The target was the T3SS negative regulator GrlR from Geothermobacter hydrogeniphilus.

Target sequence: MIEGLWTGEWDSTVLGQSGEGAGVFIFRDGRIYGGSARYYFFGEYHLAGEQVRATLLISHYSGPPSGLLGPVDEGQICLVGTLAGDEMVLKTGEQDEAFSLAARLVKRTGISR

Starting nanobody, numbered sequentially along its chain: QVKLQESGGGLVQPGESLTLSCAVSVRIFRILVLGWYRQAPGKQREMVASISSRGYTEYLDSVKGRFTVSRDNTKNTVKLQMNSLKPEDTAIYYCNAYANRRTRYEQYWGQGTQVTVSS

Modelled complex:
Amino acid sequence: MIEGLWTGEWDSTVLGQSGEGAGVFIFRDGRIYGGSARYYFFGEYHLAGEQVRATLLISHYSGPPSGLLGPVDEGQICLVGTLAGDEMVLKTGEQDEAFSLAARLVKRTGISR
Amino acid sequence: QVKLQESGGGLVQPGESLTLSCAVSVRIFRILVLGWYRQAPGKQREMVASISSRGYTEYLDSVKGRFTVSRDNTKNTVKLQMNSLKPEDTAIYYCNAYANRRTRYEQYWGQGTQVTVSS
């Protein structure tokens, strides 16, 4: 089941600046909400079998912009990848010239209530 | 569909100042970061200064305190104020825009303007 509380770690490259980070995400009812120390996230996902597609809006809220979006304050990204049990790998899959991101997520708990 | 045109380059003496300007014409795309890069003969292009849509700036270490990047959203321009110029600053300076349309991201470059600081 994709629904749950997930932790994620990522590597990104935006405008030649490499970054890494970690954050917490909730997947529920086709929606994603999450955050890290510098960014908040929200968006949508679609699961077809083991294939995951997600569109996330990512916005800087704290400290200097760095890590996830490099020098960019806010962006919308498309991620594709696979779900395997309590693990999920997502990455930018399209021809983005100056932006790449790869994330590895682990489900920590299901969502009850 | 982003077009960039630099101006303001020229020949100056050490210690003098120049202001580079870049006119930005954009359709469909949203500009995320504007910046200035430079390339001296035989060297790789390097980022000099950048400014985000919210005004967050970043500078090459060797120009900090001497160069200032700013943007004017009303006139759709980005400027680089270059003070205390040194012969090592001699290069072609390029305006750069990082822009997106939905989830598609692209960089756009100007044609460049020569800055020469006499030795």

All structures and outcomes described here were computed, with designs judged at the predicted interface, and none was measured.

The first trial made the substitution E106->P in the binder's CDR3, where the glutamate had no steady contact with the target. Predicted binding fell far below that of the starting design, which remained the current lead. The variant could not be placed reliably on the target. Proline restricts the backbone and lacks an amide hydrogen, so it may have distorted the loop.

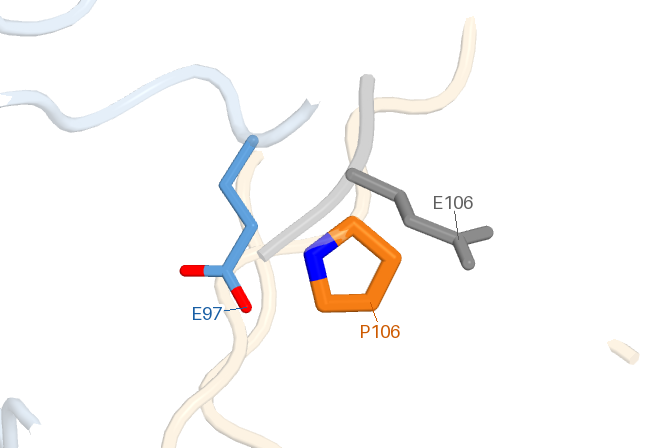
E106->P near target E97, with the old side chain in gray, the new one in orange and the target in blue. Only one of the repeated predictions is pictured each time, with dashes for its possible hydrogen bonds; the text follows the consensus of the predictions, so the two can differ.

The second trial combined Y56->R and E58->I in CDR2. Y56 had rested against target P64 and P65, and E58 had hydrogen-bonded to target Q17. Modelled binding improved, and the pair became the current lead. R56 lay against target H60 and P65 and formed a salt bridge with D73, while I58 met target P71. The new charge pairing was a plausible cause, although the substitutions were not tested separately.

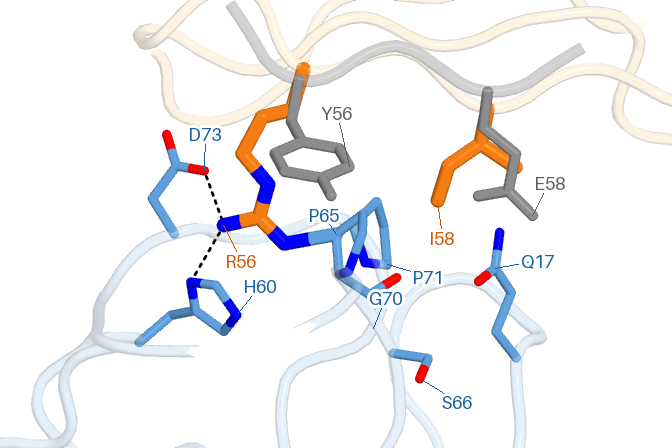
Y56->R and E58->I with target Q17, H60, P65, P71 and D73.

Next came R54->L in CDR2. The arginine had formed a salt bridge with target E74, leaned on D73 and hydrogen-bonded to it through the backbone. The substitution was predicted to lower affinity and was dropped. Leucine kept the D73 contacts but lost the salt bridge, suggesting that the charge mattered.

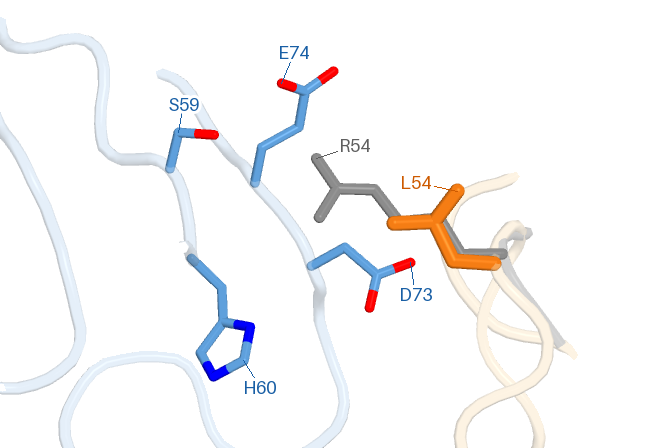
R54->L with target S59, H60, D73 and E74.

Y98->F removed the hydroxyl from a CDR3 ring that sat against target L15, V72 and A98. This was predicted to make a better binder, and it joined the current lead. Phenylalanine kept those contacts and also reached target V14 and F99. Such nonpolar surroundings probably suited a ring with no polar group to bury.

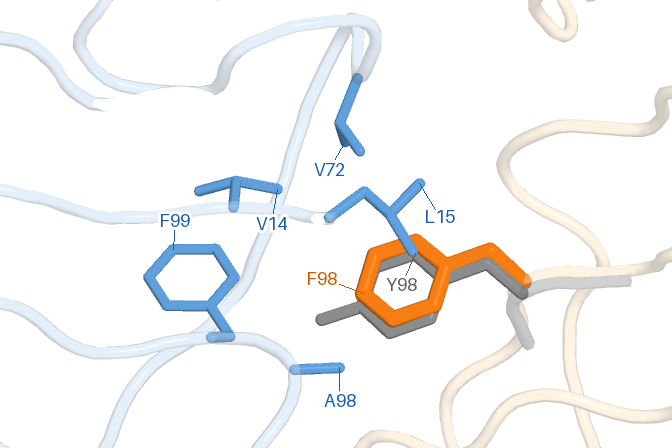
Y98->F with target V14, L15, V72, A98 and F99.

The fifth trial paired Y105->Q with Q107->M in CDR3. Y105 had touched target Q76, D96 and F99, hydrogen-bonding to the Q76 backbone and, through its own backbone, to D96. Q107 had rested on target L15. The variant was probably a much weaker binder than the current lead and was discarded. Q105 kept the Q76 bond and the F99 contact but lost D96, while M107 touched target L15 and A98. A polar side chain may have suited F99 poorly, but either substitution could have been responsible.

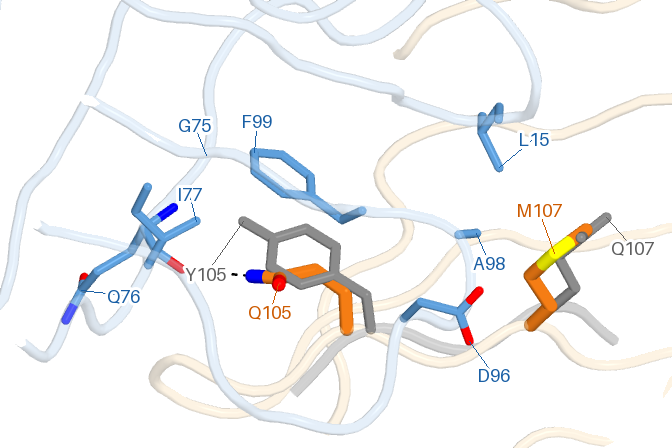
Y105->Q and Q107->M with target L15, Q76, D96, A98 and F99.

R30->Y in CDR1 was then tried with Y105->F. R30 had formed a salt bridge with target E74, and Y105 had linked target Q76, D96 and F99. Predicted binding trailed that of the current lead, so neither was kept. Y30 found no steady partner. F105 lay against target G75, I77 and F99 without the tyrosine's hydrogen bonds, and binder N100 bonded to the Q76 backbone instead. The lost salt bridge offered one explanation, though the effects could not be separated.

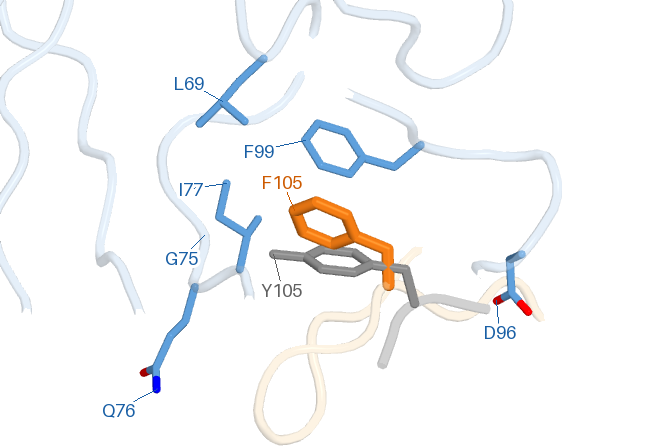
Y105->F with target G75, Q76, I77, D96 and F99.

S52->I replaced a CDR2 serine that hydrogen-bonded to target D73. Modelled binding was severely impaired, and the serine stayed. No dependable arrangement of the complex emerged. Isoleucine cannot donate that bond, and its branched bulk probably crowded the aspartate.

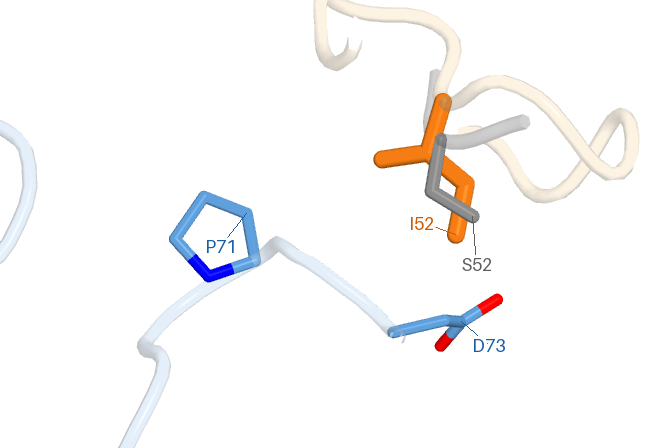
S52->I with target P71 and D73.

The eighth trial, E106->R, returned to the CDR3 glutamate that lacked a steady partner. It was predicted to enhance affinity and entered the current lead. The arginine only grazed target Q95 and E97, so direct contacts explained little. Reversing the charge beside the target's acidic D96 and E97 may have turned repulsion into attraction.

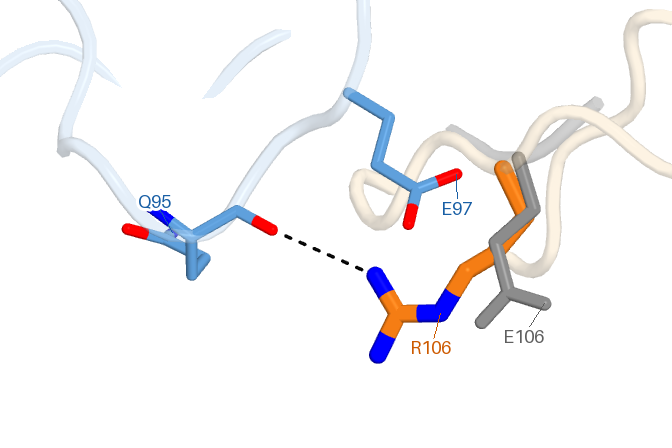
E106->R with target Q95 and E97.

R56->E reversed a charge in CDR2. The arginine had lain against target P65 and P71, hydrogen-bonded to the backbone of G70, P71 and V72, and paired with D73. The change was predicted to leave a poorer binder and was rejected. Glutamate lost these contacts and brought a negative charge close to D73, probably repelling it. The salt bridge from binder R30 to target E74 also disappeared.

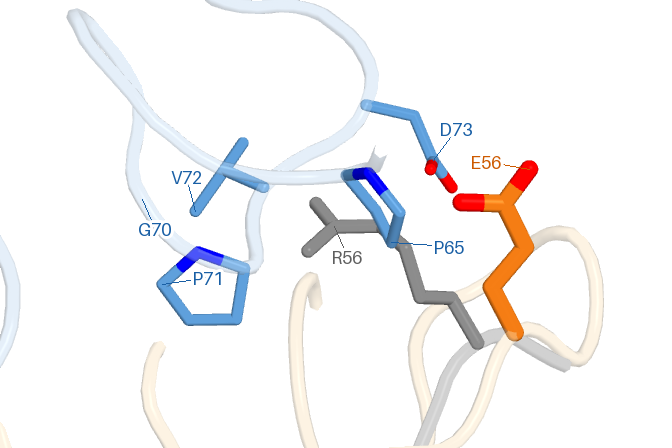
R56->E with target P65, G70, P71, V72 and D73.

T103->S removed a methyl group from a CDR3 residue resting on the target strand at Q76, I77 and C78. The variant was probably about as good a binder as the current lead, which kept its threonine. Serine still touched I77 and C78 and hydrogen-bonded to Q76. Contacts elsewhere were both gained and lost, and the methyl appeared dispensable.

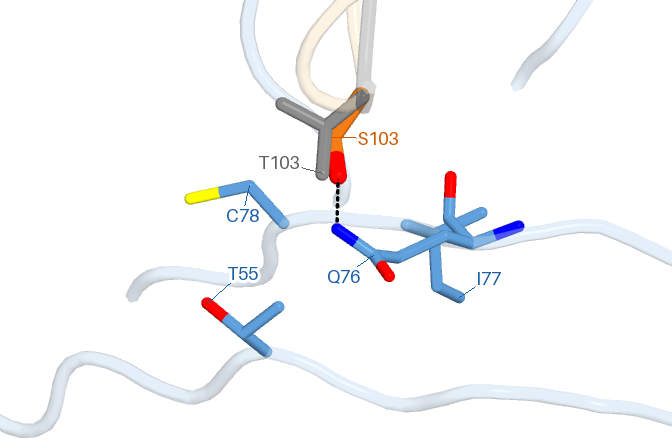
T103->S with target T55, Q76, I77 and C78.

The eleventh trial combined R56->N with F98->L. R56 had engaged target P65 and the loop from G70 to D73, while F98 had touched target L15, V72, A98 and F99. Computed binding fell short of the current lead's, and both were discarded. N56 merely brushed D73, and L98 retained only L15. Both side chains seemed too short to replace the earlier contacts, though their shares of the loss were unknown.

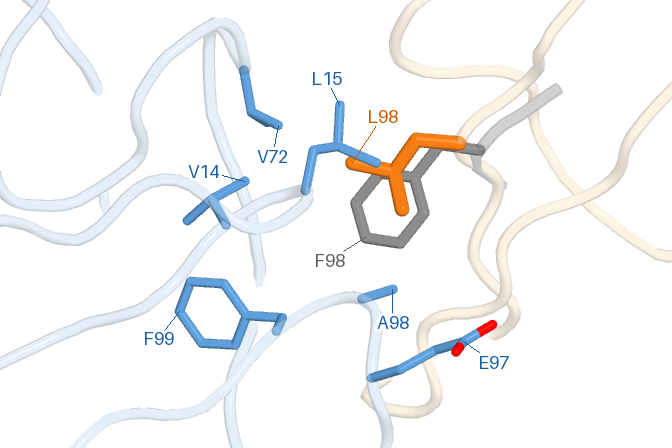
F98->L with target V14, L15, V72, A98 and F99.

Y105->L was tried alone in CDR3. The tyrosine had touched target D96 and F99, hydrogen-bonded to the Q76 backbone, and used its own backbone to bond with D96 and E97. Modelled binding improved, and leucine was carried forward. It kept the backbone bond to D96 and the contact with F99, while binder N100 took over the bond to Q76. A compact hydrophobic group apparently sufficed beside F99 and may have left room for the asparagine.

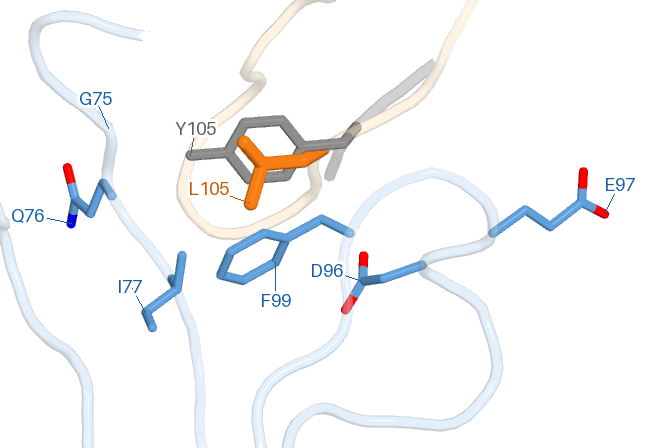
Y105->L with target Q76, I77, D96, E97 and F99.

R30->L altered the CDR1 arginine that lay against target E74 and formed a salt bridge with it. The substitution was predicted to lower affinity sharply and was not kept. Leucine, like tyrosine before it, made no lasting contact. With no accompanying substitution, this result pointed more directly to the value of a positive charge near E74.

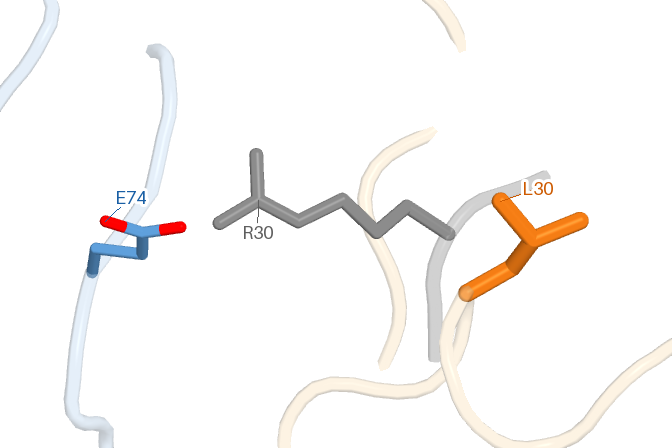
R30->L with target E74.

S50->E and I58->V were made together in CDR2, where S50 had grazed target P71 and I58 had rested against it. The pair was predicted to give a poorer binder, leaving the current lead unchanged. E50 only skimmed target L15, Q17 and P71, and the shorter V58 lost its contact. An unpaired charge near nonpolar residues, the lost packing, or both could have accounted for the decline.

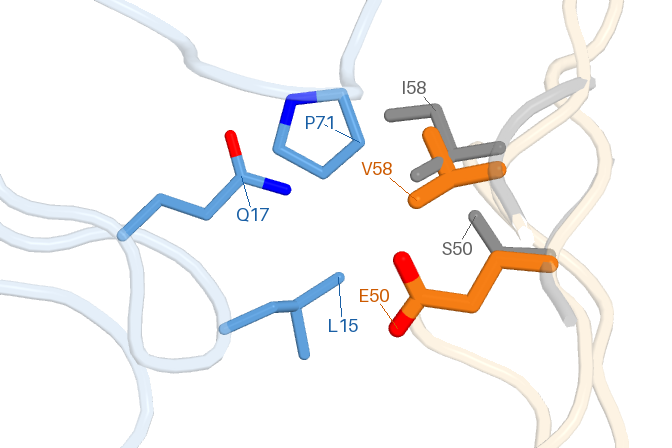
S50->E and I58->V with target L15, Q17 and P71.

R56->V replaced the CDR2 arginine, which in the current lead touched target P65, hydrogen-bonded to the V72 backbone and paired with D73. The variant was probably a far weaker binder and was set aside. Valine made no steady contact. Together with the glutamate and asparagine variants, this suggested that the position needed both reach and positive charge.

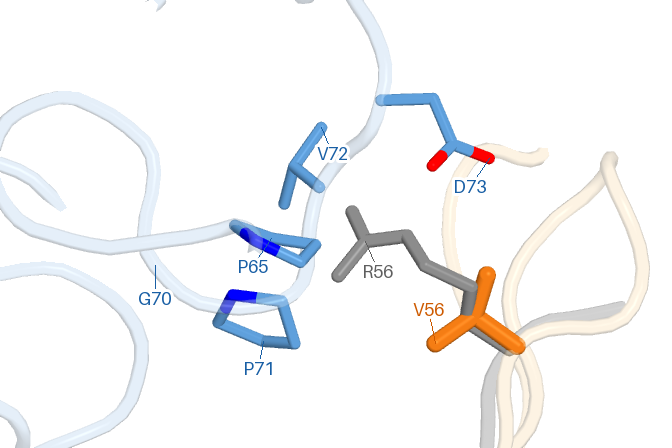
R56->V with target P65, G70, P71, V72 and D73.

The sixteenth trial joined I58->E in CDR2 with N100->Q in CDR3. I58 had rested on target P71, and N100 had touched target Q76 and hydrogen-bonded to its backbone. Predicted binding surpassed that of the current lead, and both were adopted. The restored E58 regained its hydrogen bond to target Q17 while still touching P71, and Q100 kept the Q76 bond. The Q17 bond may have helped, but neither substitution was isolated.

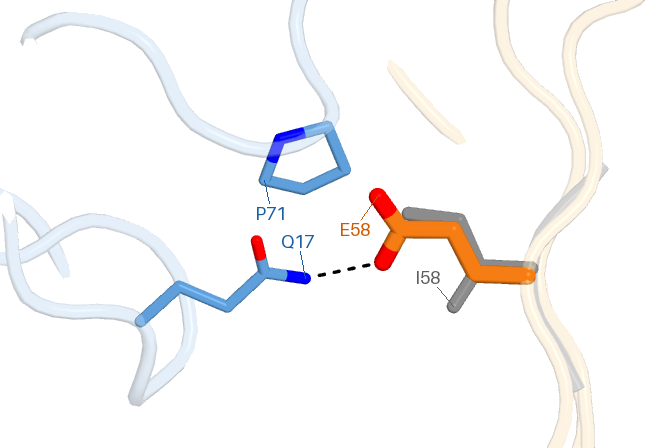
I58->E with target Q17 and P71.

This variant was the best overall and was predicted to bind far better than the start, with a confidently modelled interface. It carried Y56->R, Y98->F, N100->Q, Y105->L and E106->R, and its R106 now formed a salt bridge with target E97.

Final sequence: QVKLQESGGGLVQPGESLTLSCAVSVRIFRILVLGWYRQAPGKQREMVASISSRGRTEYLDSVKGRFTVSRDNTKNTVKLQMNSLKPEDTAIYYCNAFAQRRTRLRQYWGQGTQVTVSS

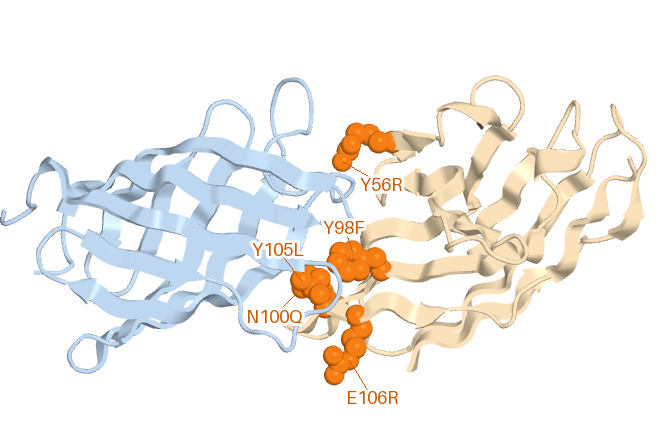
The final complex, with the target in pale blue, the binder in pale orange and side chains that differ from the start as orange spheres.

The predictions favored a binder that met the target's acidic residues with positive charge: arginine at binder positions 30 and 54 for E74, at 56 for D73, and at 106 for E97. Target D73 was also served by small hydrogen-bonding serines at binder positions 52 and 53. The nonpolar patch around target L15, V72, A98 and F99 favored phenylalanine at binder position 98 and leucine at 105, with binder L32 and V33 adding unchanged contacts. Binder E58 and Q100, adopted together, supplied hydrogen bonds to target Q17 and Q76, and position 103 accepted threonine or serine. The predictions disfavored replacing the arginines facing D73 and E74, whether with acidic or hydrophobic residues, as well as a bulky nonpolar side chain at binder position 52 and proline at 106.